# Building a nanobody interface on a small bacterial protein

One methionine stands out in this binding site. It is a long, nonpolar side chain on a helical surface made largely of alanine and glycine, where few other groups offer a binder much to grip. Charged residues surround this smooth ground, so a binder must satisfy both characters at once.

The target is the phosphocarrier protein HPr from Burkholderiaceae, a small protein that relays phosphate during bacterial sugar uptake. The binder is a nanobody, whose three variable loops are called CDR1, CDR2 and CDR3. Every structure and every gain or loss described here was computed by a model, and none was measured.

Target sequence: MAQALIEIGPKWGRYDTARAGEALAGAAGRFQSDIVVVANGRHANAKDAMSVVALRAKCGTRMQILSSGPDEDDALDSLASLLTQR

Starting nanobody sequence: QVQLQESGGGLVQAGGSLRLSCAASERLSSIESLGWFRQAPGREREFLAQIKLRDDSTYYAESVKDRTTISRDNAKNTVYLEMNNLNADDTGIYFCAAEARDEEDEDGTRLYWGQGTQVTVSS

Computed backbone of the complex, before any changes:
């Protein structure tokens, strides 16, 4: 299992939260690993856009990413890079 | 591509119930999941419930799980939201959303949103 705590970057402050959820779920869906994100006291399957939108994560939100599976490190690095973009 | 039409909104008395429908332009078997959100005036859109159409797994927001049910009818390509014991805080626009294949990216999915249906709870 790989994990990281990140802060969602300014890029995501320019989009509504539905777009952010779609982007996260799309990126997560390309990996075989199970991916859980935790924010605002809630958790979600990162591959489920509706659950991710329900977290209400936005620019500045601290988020924990947990990845478990054969490509867990690549998944974690990809998602962290995506979410922290300025 | 996926078009969603909500119906069943309107004026409801406090303590009453609502049953909303979300009709999809495609068969439900081609949709990953359908869910409901709502937006009260001046507030952000809030998740309420979701059903995964492959296995009927359901998920509910904690704030409404004790009085809310999501279900589907494949023959009508429709997903329903039932919510009981309504109060004024339930007033808002209720949106259906579908997670389905993105026609512009065959490897990806995206969210498709309905136009929403107004629910107003009065005492």
């Amino acid at each position: 299992m790989a994990q990281a705590l990140i802060e969602i970057g300014p890029k995501w402050g320019r989009y509504d939260t539905a777009r952010a959820g779609e982007a996260l779920a799309g990126a997560a869906g390309r990996f075989q690993s199970d991916i859980v994100v935790v924010a605002n006291g809630r958790h979600a399957n990162a591959k489920d856009a509706m659950s991710v939108v329900a977290l209400r994560a936005k620019c500045g939100t601290r988020m924990q990413i947990l990845s478990s599976g054969p490509d867990e490190d690549d998944a974690l690095d990809s998602l962290a890079s995506l979410l922290t973009q300025r | 591509q996926v078009q969603l039409q909500e119906s069943g909104g309107g004026l409801v008395q406090a303590g009453g119930s609502l049953r909303l429908s979300c009709a999809a332009s495609e068969r439900l078997s081609s949709i990953e999941s359908l869910g409901w959100f709502r937006q009260a005036p001046g507030r952000e859109r809030e998740f309420l419930a979701q059903i995964k159409l492959r296995d009927d797994s359901t998920y509910y927001a904690e704030s409404v799980k004790d009085r809310t049910t999501i279900s589907r009818d494949n023959a009508k390509n429709t997903v329903y939201l039932e919510m009981n014991n309504l109060n004024a805080d339930d007033t808002g626009i209720y949106f259906c959303a579908a997670e389905a294949r993105d026609e512009e990216d065959e490897d990806g999915t995206r969210l498709y949103w309905g136009q929403g249906t107004q629910v107003t709870v009065s005492s």

Residues are numbered sequentially along each chain. The methionine is target Met50. Near it lie Ala18, Glu22, Ala25, Gly26, Ala49 and Val53, with Asp48, Arg30 and Lys58 among the charged neighbors. The model could not place the starting nanobody reliably, so its contacts are unknown. Each variant below was made from the parent sequence, meaning the best design up to that point.

## The long third loop

The first variant carried two CDR3 mutations, Ala97 to Tyr and Leu111 to Phe. Neither old residue had a known contact. The result was a predicted loss, and the parent sequence stayed as it was. The new side chains had no dependable placement either, so the contacts cannot explain the result.

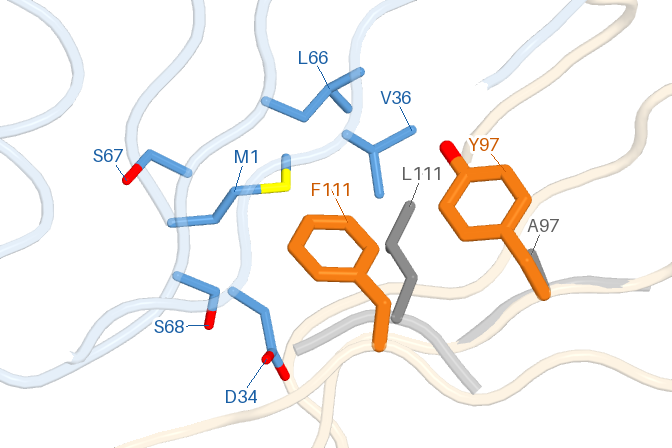
Leu111 to Phe and Ala97 to Tyr, with the old side chains in gray, the new ones in orange and target residues including Met1, Asp34 and Leu66 in blue. Throughout, dashed lines are the polar contacts of just the one model drawn; the text counts only contacts that most of the models share.

The next variant changed Asp107 to His and Thr109 to Pro, also in CDR3 and also without known starting contacts. This brought a large predicted gain, and both mutations entered the parent sequence. Pro109 now packed against target Ala25, while His107 only grazed Gly26. Proline is less polar than threonine, which probably suits the alanine surface, though the two mutations were not separated.

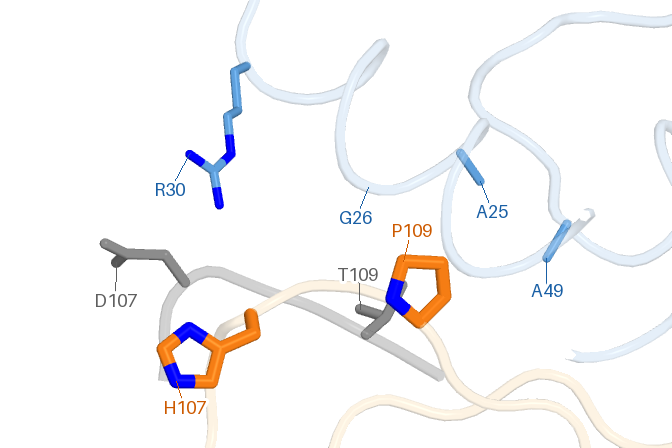
Thr109 to Pro and Asp107 to His, near target Ala25, Gly26, Arg30 and Ala49.

## The second loop beside Asp48

Attention moves to CDR2, with Lys52 to Tyr and Asp55 to Thr. Lys52 had formed a salt bridge with target Asp48; Asp55 had no steady contact. A large predicted loss followed, and neither mutation was kept. Tyr52 still reached the site, hydrogen bonding to Asp48 and Ser51 and packing against Asp48. Thr55 touched nothing steadily. The likely reason is charge: neutral tyrosine cannot replace lysine's attraction to an aspartate.

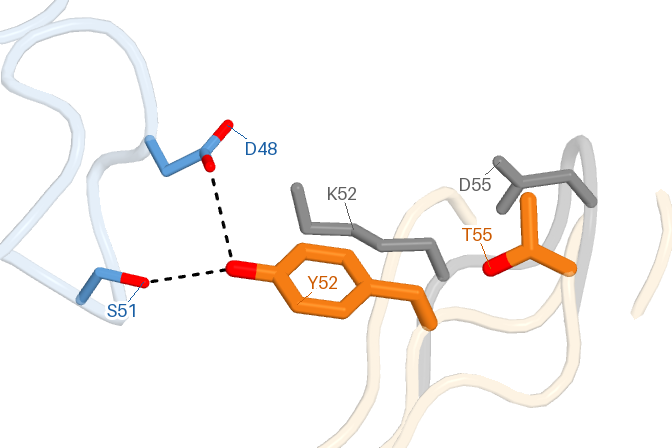
Lys52 to Tyr and Asp55 to Thr, near target Asp48 and Ser51.

Another variant paired Ser57 to Ala in CDR2 with Glu99 to Gln in CDR3. Ser57 had no steady contact. Glu99 packed on target Asp48 and Ala49 and hydrogen bonded to the backbone of Ala49 and Met50, but its negative charge lay close to that of Asp48. The model returned a predicted loss, leaving the parent sequence unchanged. Gln99 packed on Ala49 and bonded to the backbone of Lys47 and Ala49 instead. Binder Leu111 gained packing on Val53 but lost its packing on Ala18 and its backbone hydrogen bond to Glu22. Those losses may have outweighed the relief of like charges.

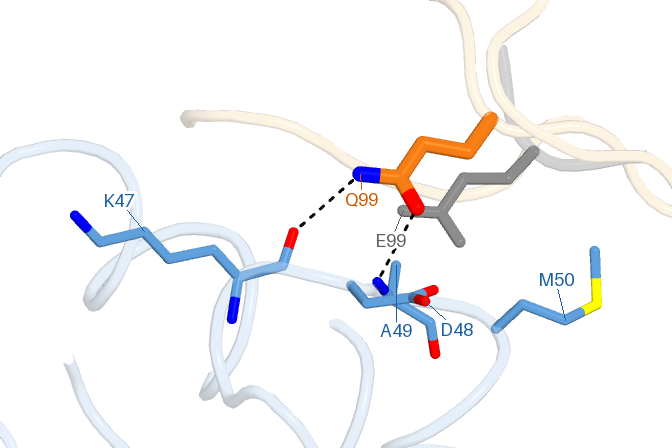
Glu99 to Gln, near target Lys47, Asp48, Ala49 and Met50.

## The surface around Met50

Three mutations came next: Leu34 to Val in CDR1, and Ala97 to Met and Arg101 to Tyr in CDR3. Leu34 and Ala97 had each made only slight contact with target Met50, and Arg101 had no steady contact. Together they gave a large predicted loss and were dropped. The model no longer placed the binder reliably, so there were no new contacts to compare, and the old ones do not reveal which mutation was responsible.

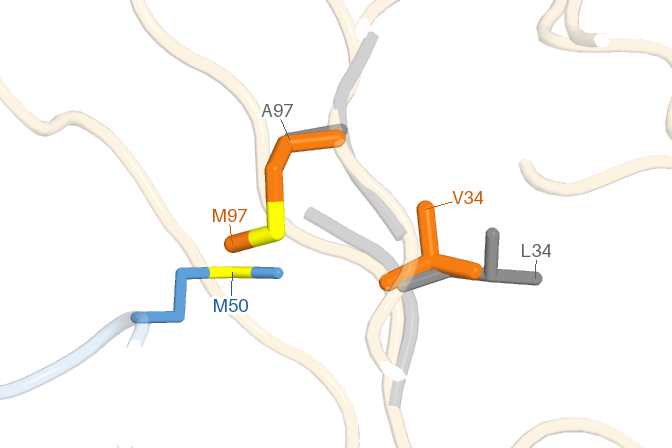
Ala97 to Met and Leu34 to Val, with the variant laid onto the earlier design's pose, near target Met50.

The following variant combined Ser33 to Met in CDR1 with Gln50 to Phe in CDR2. Ser33 had brushed Met50, while Gln50 had packed on Met50 and hydrogen bonded to target Ser51. Here too came a predicted loss, and the parent sequence stood. Met33 packed on Asp48 and Met50, and Phe50 kept its packing on Met50. What disappeared was the bond to Ser51, which nonpolar phenylalanine cannot make with its side chain; that may have cost more than the added packing returned.

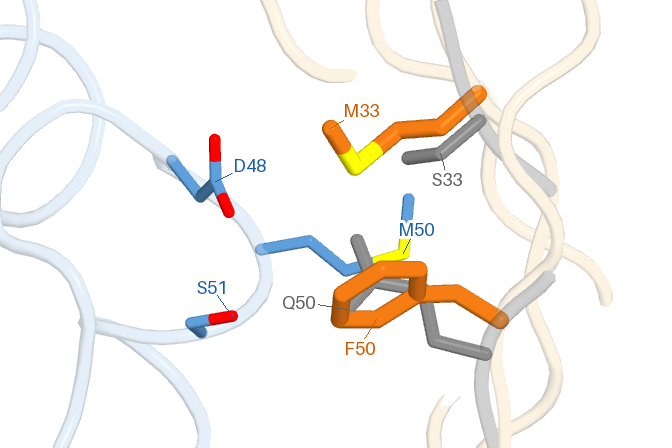
Gln50 to Phe and Ser33 to Met, near target Asp48, Met50 and Ser51.

## Where the third loop meets the helices

Two neighbors in CDR3 were then changed, Pro109 to Ile and Arg110 to Tyr. Pro109 had packed on target Ala25, and Arg110 had lightly touched Glu22. The outcome was a large predicted loss, so both were set aside. No reliable placement remained. Isoleucine is nonpolar like proline but bulkier, and its size may have suited this surface poorly, although Tyr110 could also have contributed.

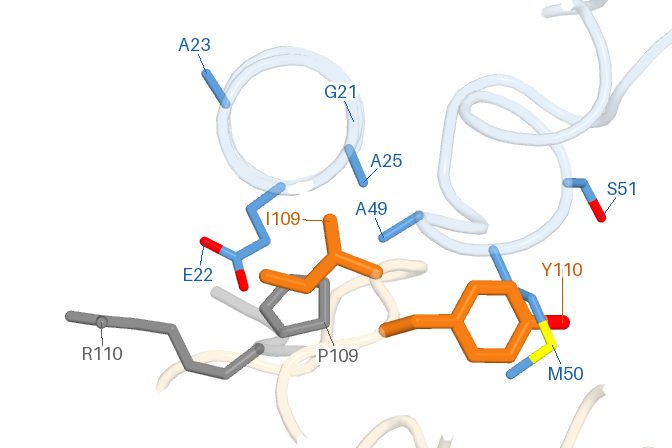
Pro109 to Ile and Arg110 to Tyr, with the variant laid onto the earlier design's pose, near target Glu22, Ala25 and Ala49.

The next variant brought together Ala97 to Met, Glu99 to Gln and Arg101 to Tyr. In the parent sequence, Ala97 grazed Met50, Glu99 bonded to the backbone of Ala49 and Met50 despite lying near Asp48, and Arg101 had no steady contact. This combination earned a predicted gain, and all three mutations were carried forward. Met97 packed on Met50, and Gln99 kept both backbone bonds and its packing on Ala49. Leu111 also gained a backbone hydrogen bond to target Arg19. Tyr101 remained without steady contact. Removing a negative charge beside Asp48 probably helped, but the three effects were not isolated.

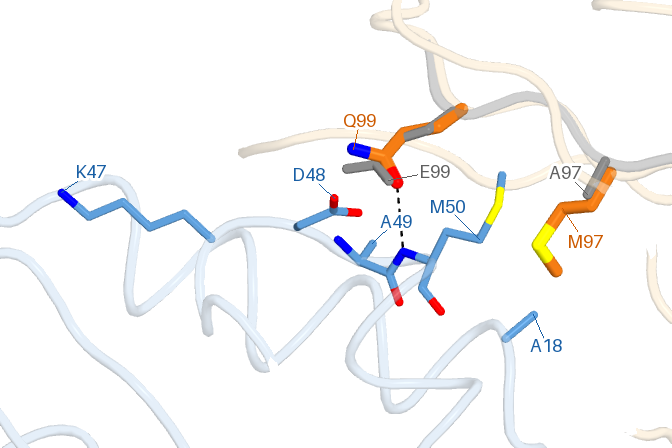
Glu99 to Gln and Ala97 to Met, near target Ala18, Asp48, Ala49 and Met50.

Leu34 to Phe and Leu111 to Ser formed the next pair. Leu34 made slight contact with Met50. Leu111 did far more, packing on Ala18, Glu22, Ala49 and Met50 while its backbone hydrogen bonded to Arg19 and Glu22. A large predicted loss resulted, and the parent sequence was retained. The binder had no dependable placement. Serine is smaller and more polar than leucine, so it probably could not replace that nonpolar packing.

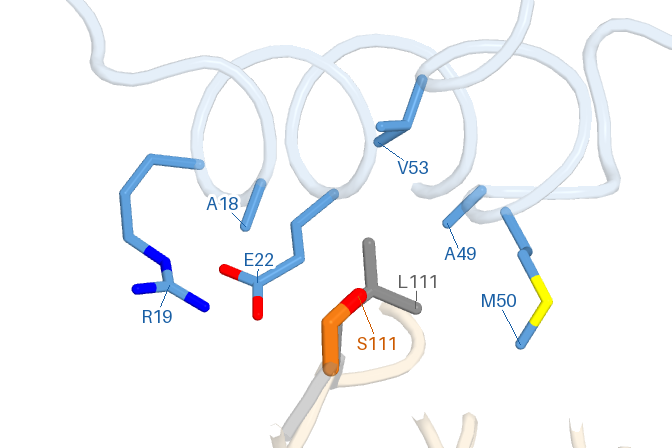
Leu111 to Ser, with the variant laid onto the earlier design's pose, near target Ala18, Glu22, Ala49 and Met50.

A further variant joined Ser33 to Gly with Arg110 to Lys. Ser33 touched Met50 lightly, and Arg110 now formed a salt bridge with target Glu22. The change produced a predicted loss and was not adopted. Gly33 still brushed Met50, but Lys110 only grazed Glu22. The weaker contact may have mattered, though lysine carries the same positive charge as arginine, so charge alone does not explain the result.

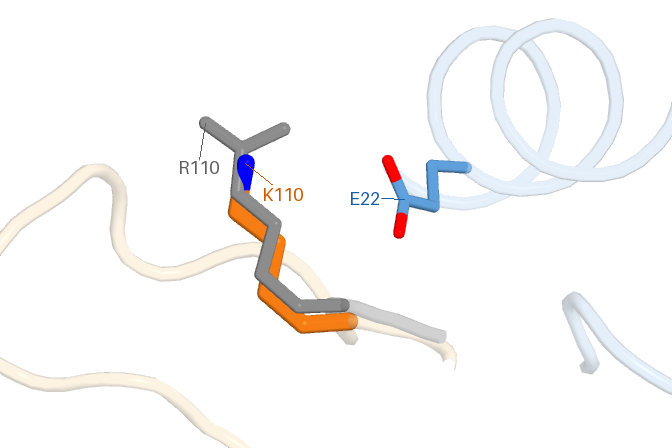
Arg110 to Lys, near target Glu22.

## The first loop and its neighbors

CDR1 took both mutations in the next variant, Ser33 to Tyr and Leu34 to Met. Each old residue had made only slight contact with Met50. Even so, the model gave a large predicted loss, and neither was kept. No reliable contacts remained. Tyrosine is much larger than serine and may have crowded this region, but the old contacts alone do not account for so large an effect.

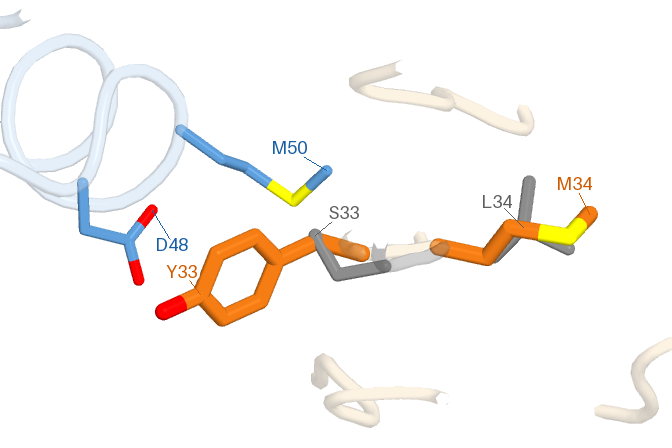
Ser33 to Tyr and Leu34 to Met, with the variant laid onto the earlier design's pose, near target Asp48 and Met50.

Three CDR3 positions changed together in the next variant: Gln99 to Asn, Pro109 to Ile and Arg110 to His. Gln99 had bonded to the backbone of Ala49 and Met50 and packed on Ala49, Pro109 had packed on Ala25, and Arg110 had held its salt bridge with Glu22. The prediction was a large loss, and the parent sequence carried on. No placement could be trusted. Bulkier isoleucine again replaced proline, a plausible contributor, but no single mutation can be blamed.

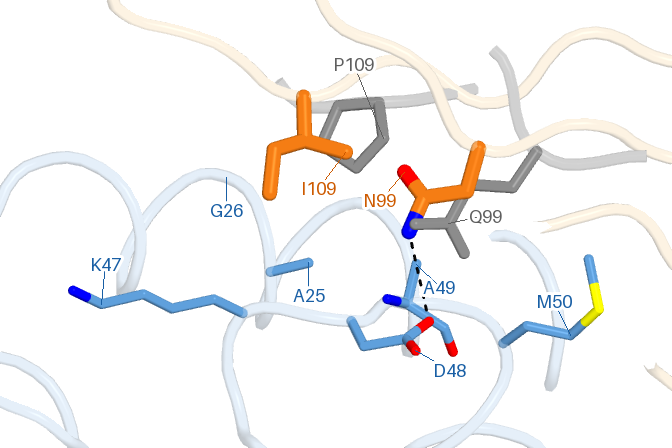
Gln99 to Asn and Pro109 to Ile, near target Ala25, Asp48, Ala49 and Met50.

Lys52 to Phe and Arg110 to Glu altered two salt bridges, those with target Asp48 and Glu22 respectively. This variant suffered a large predicted loss and went no further. The model found no reliable pose. Charge offers a likely reason: phenylalanine is neutral, and a glutamate at position 110 would be expected to repel Glu22.

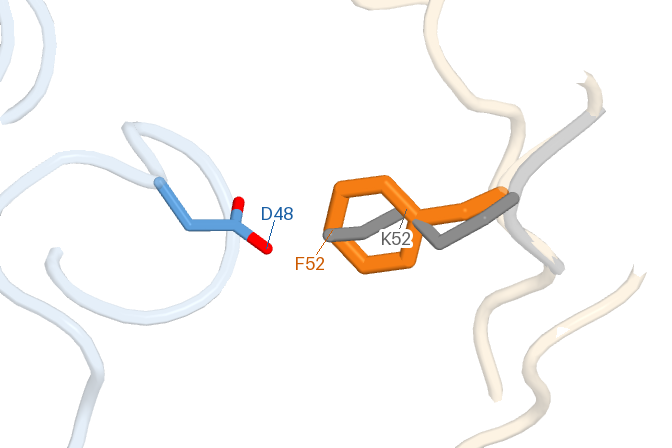
Lys52 to Phe, with the variant laid onto the earlier design's pose, near target Asp48.

The next two mutations were Met97 to Tyr and Pro109 to Thr, the latter restoring the starting residue. Met97 had packed on Met50 and Pro109 on Ala25. Once more there was a large predicted loss, and the parent sequence was unchanged. Neither new residue had a dependable contact. Threonine's greater polarity may suit Ala25 less well, but the change at Met97 clouds the comparison.

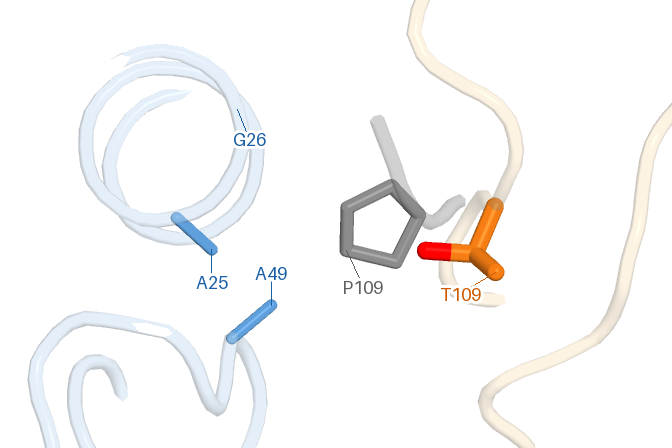
Pro109 to Thr, with the variant laid onto the earlier design's pose, near target Ala25, Gly26 and Ala49.

Ser33 to Glu, Gly108 to Ser and Leu111 to Gln followed. Ser33 grazed Met50 and Gly108 grazed Gly26, while Leu111 supplied its broad packing and backbone bonds to the helices. The trio led to a large predicted loss and was discarded, with no trustworthy placement. Polar glutamine was probably a poor substitute for leucine against Ala18, Ala49 and Met50, though Glu33 and Ser108 may have added to the cost.

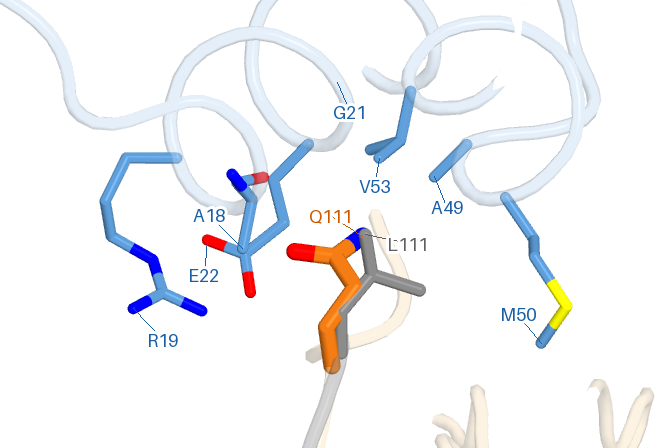
Leu111 to Gln, with the variant laid onto the earlier design's pose, near target Ala18, Glu22, Ala49 and Met50.

## Gly26, Gly29 and Arg30

The residues on either side of Pro109 were changed next, Gly108 to Arg and Arg110 to Tyr. Gly108 had brushed target Gly26, and Arg110 had its salt bridge with Glu22. The model reported a predicted gain, and both mutations joined the parent sequence. Arg108 made no steady contact and Tyr110 only grazed Glu22. Pro109, however, now packed on Glu22 and Gly26 as well. That broader nonpolar contact may have compensated for the lost salt bridge.

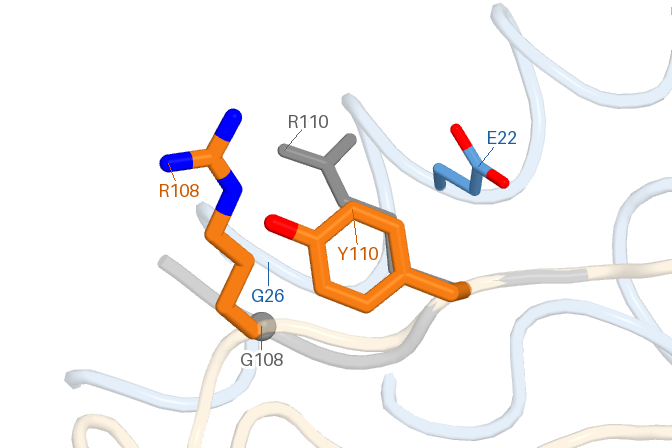
Arg110 to Tyr and Gly108 to Arg, near target Glu22 and Gly26.

Lys52 to Leu, Asp56 to Gly and His107 to Gly came next. Lys52 held its salt bridge with Asp48, and Asp56 had no steady contact. His107 had come to pack on target Gly29 and hydrogen bond to its backbone. These mutations brought a large predicted loss, so the parent sequence was kept. No reliable contacts survived. Neutral leucine cannot supply lysine's charge, and glycine has no side chain with which to replace histidine's bond.

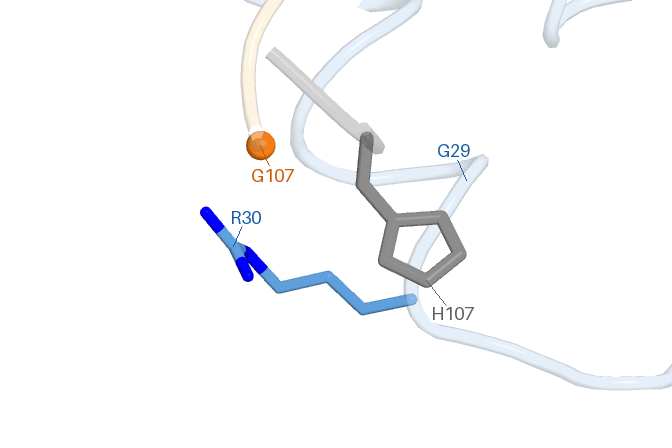
His107 to Gly, with the variant laid onto the earlier design's pose, near target Gly29 and Arg30.

Another variant combined Asp105 to His with Pro109 to Asn. Asp105 had formed a salt bridge with target Arg30, and Pro109 had packed on Glu22, Ala25, Gly26 and Ala49. It showed a large predicted loss and was not carried forward. The pose was again unreliable. Histidine lacks aspartate's negative charge, and asparagine is more polar than proline, so either exchange could have weakened the fit.

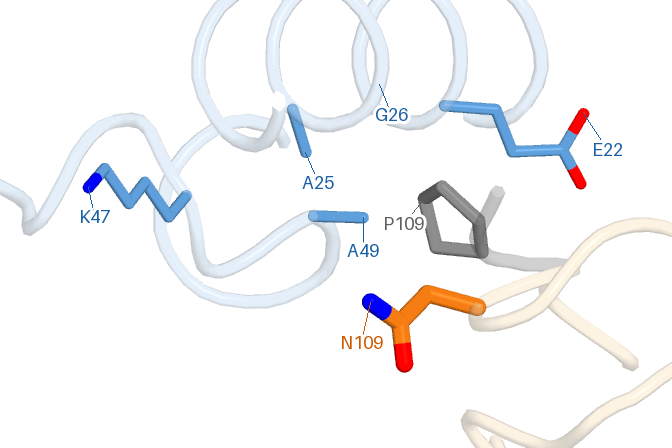
Pro109 to Asn, with the variant laid onto the earlier design's pose, near target Glu22, Ala25, Gly26 and Ala49.

## The assembled interface

The best design overall was the variant that introduced Arg108 and Tyr110, on top of His107, Pro109, Met97, Gln99 and Tyr101. Compared with the starting nanobody, it represents a large predicted gain, and the model places it with confidence.

Best nanobody sequence: QVQLQESGGGLVQAGGSLRLSCAASERLSSIESLGWFRQAPGREREFLAQIKLRDDSTYYAESVKDRTTISRDNAKNTVYLEMNNLNADDTGIYFCMAQAYDEEDEHRPYLYWGQGTQVTVSS

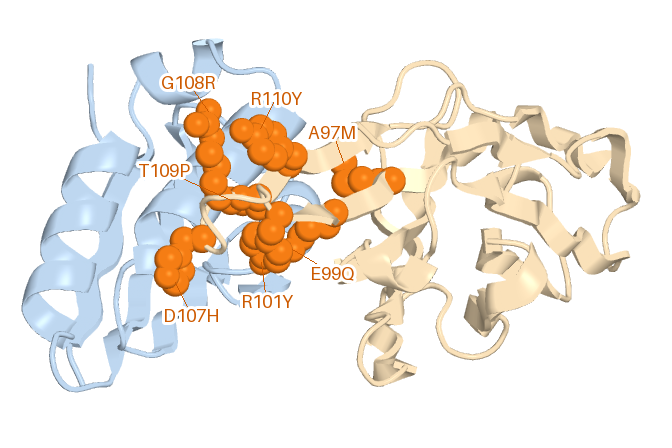
The whole complex, with the target in pale blue, the binder in pale orange and the side chains that differ from the start shown as orange spheres.

## What this target wants from a binder

The predictions favor a nonpolar center with charges matched around it. Leu111 is its broadest contact, and replacements with serine or glutamine accompanied large predicted losses. Phenylalanine there also came with a loss, but in a starting design whose pose was unknown. Pro109 suits the alanine and glycine surface: isoleucine, threonine and asparagine all appeared in variants with large losses. Each had companions, so the pattern is suggestive rather than proven.

Position 52 favors a positive charge facing Asp48. Tyrosine, phenylalanine and leucine all fared badly there, again never alone. Asp105 offers the opposite charge to Arg30, though it was tested only once. At position 99, neutral glutamine can bond to the target backbone without placing a negative charge beside Asp48, yet its benefit appeared only alongside Met97 and Tyr101. Met97 adds packing on Met50, and His107 contributes a bond at Gly29.

Gln50 is worth keeping for its combined packing and hydrogen bond. Ser33 and Leu34 touch the target only slightly, yet every variant that changed either one was predicted to lose, for reasons the contacts leave open. Position 110 is more forgiving: tyrosine succeeded beside Arg108, even without the salt bridge to Glu22. In the framework, Phe37 packs on Met50 and Val53, Phe47 packs on Ala54, and Glu44 pairs with Lys58; none of these was varied.

The main things to avoid are polar replacements at Leu111, substitutions at Pro109 and loss of the positive charge at Lys52.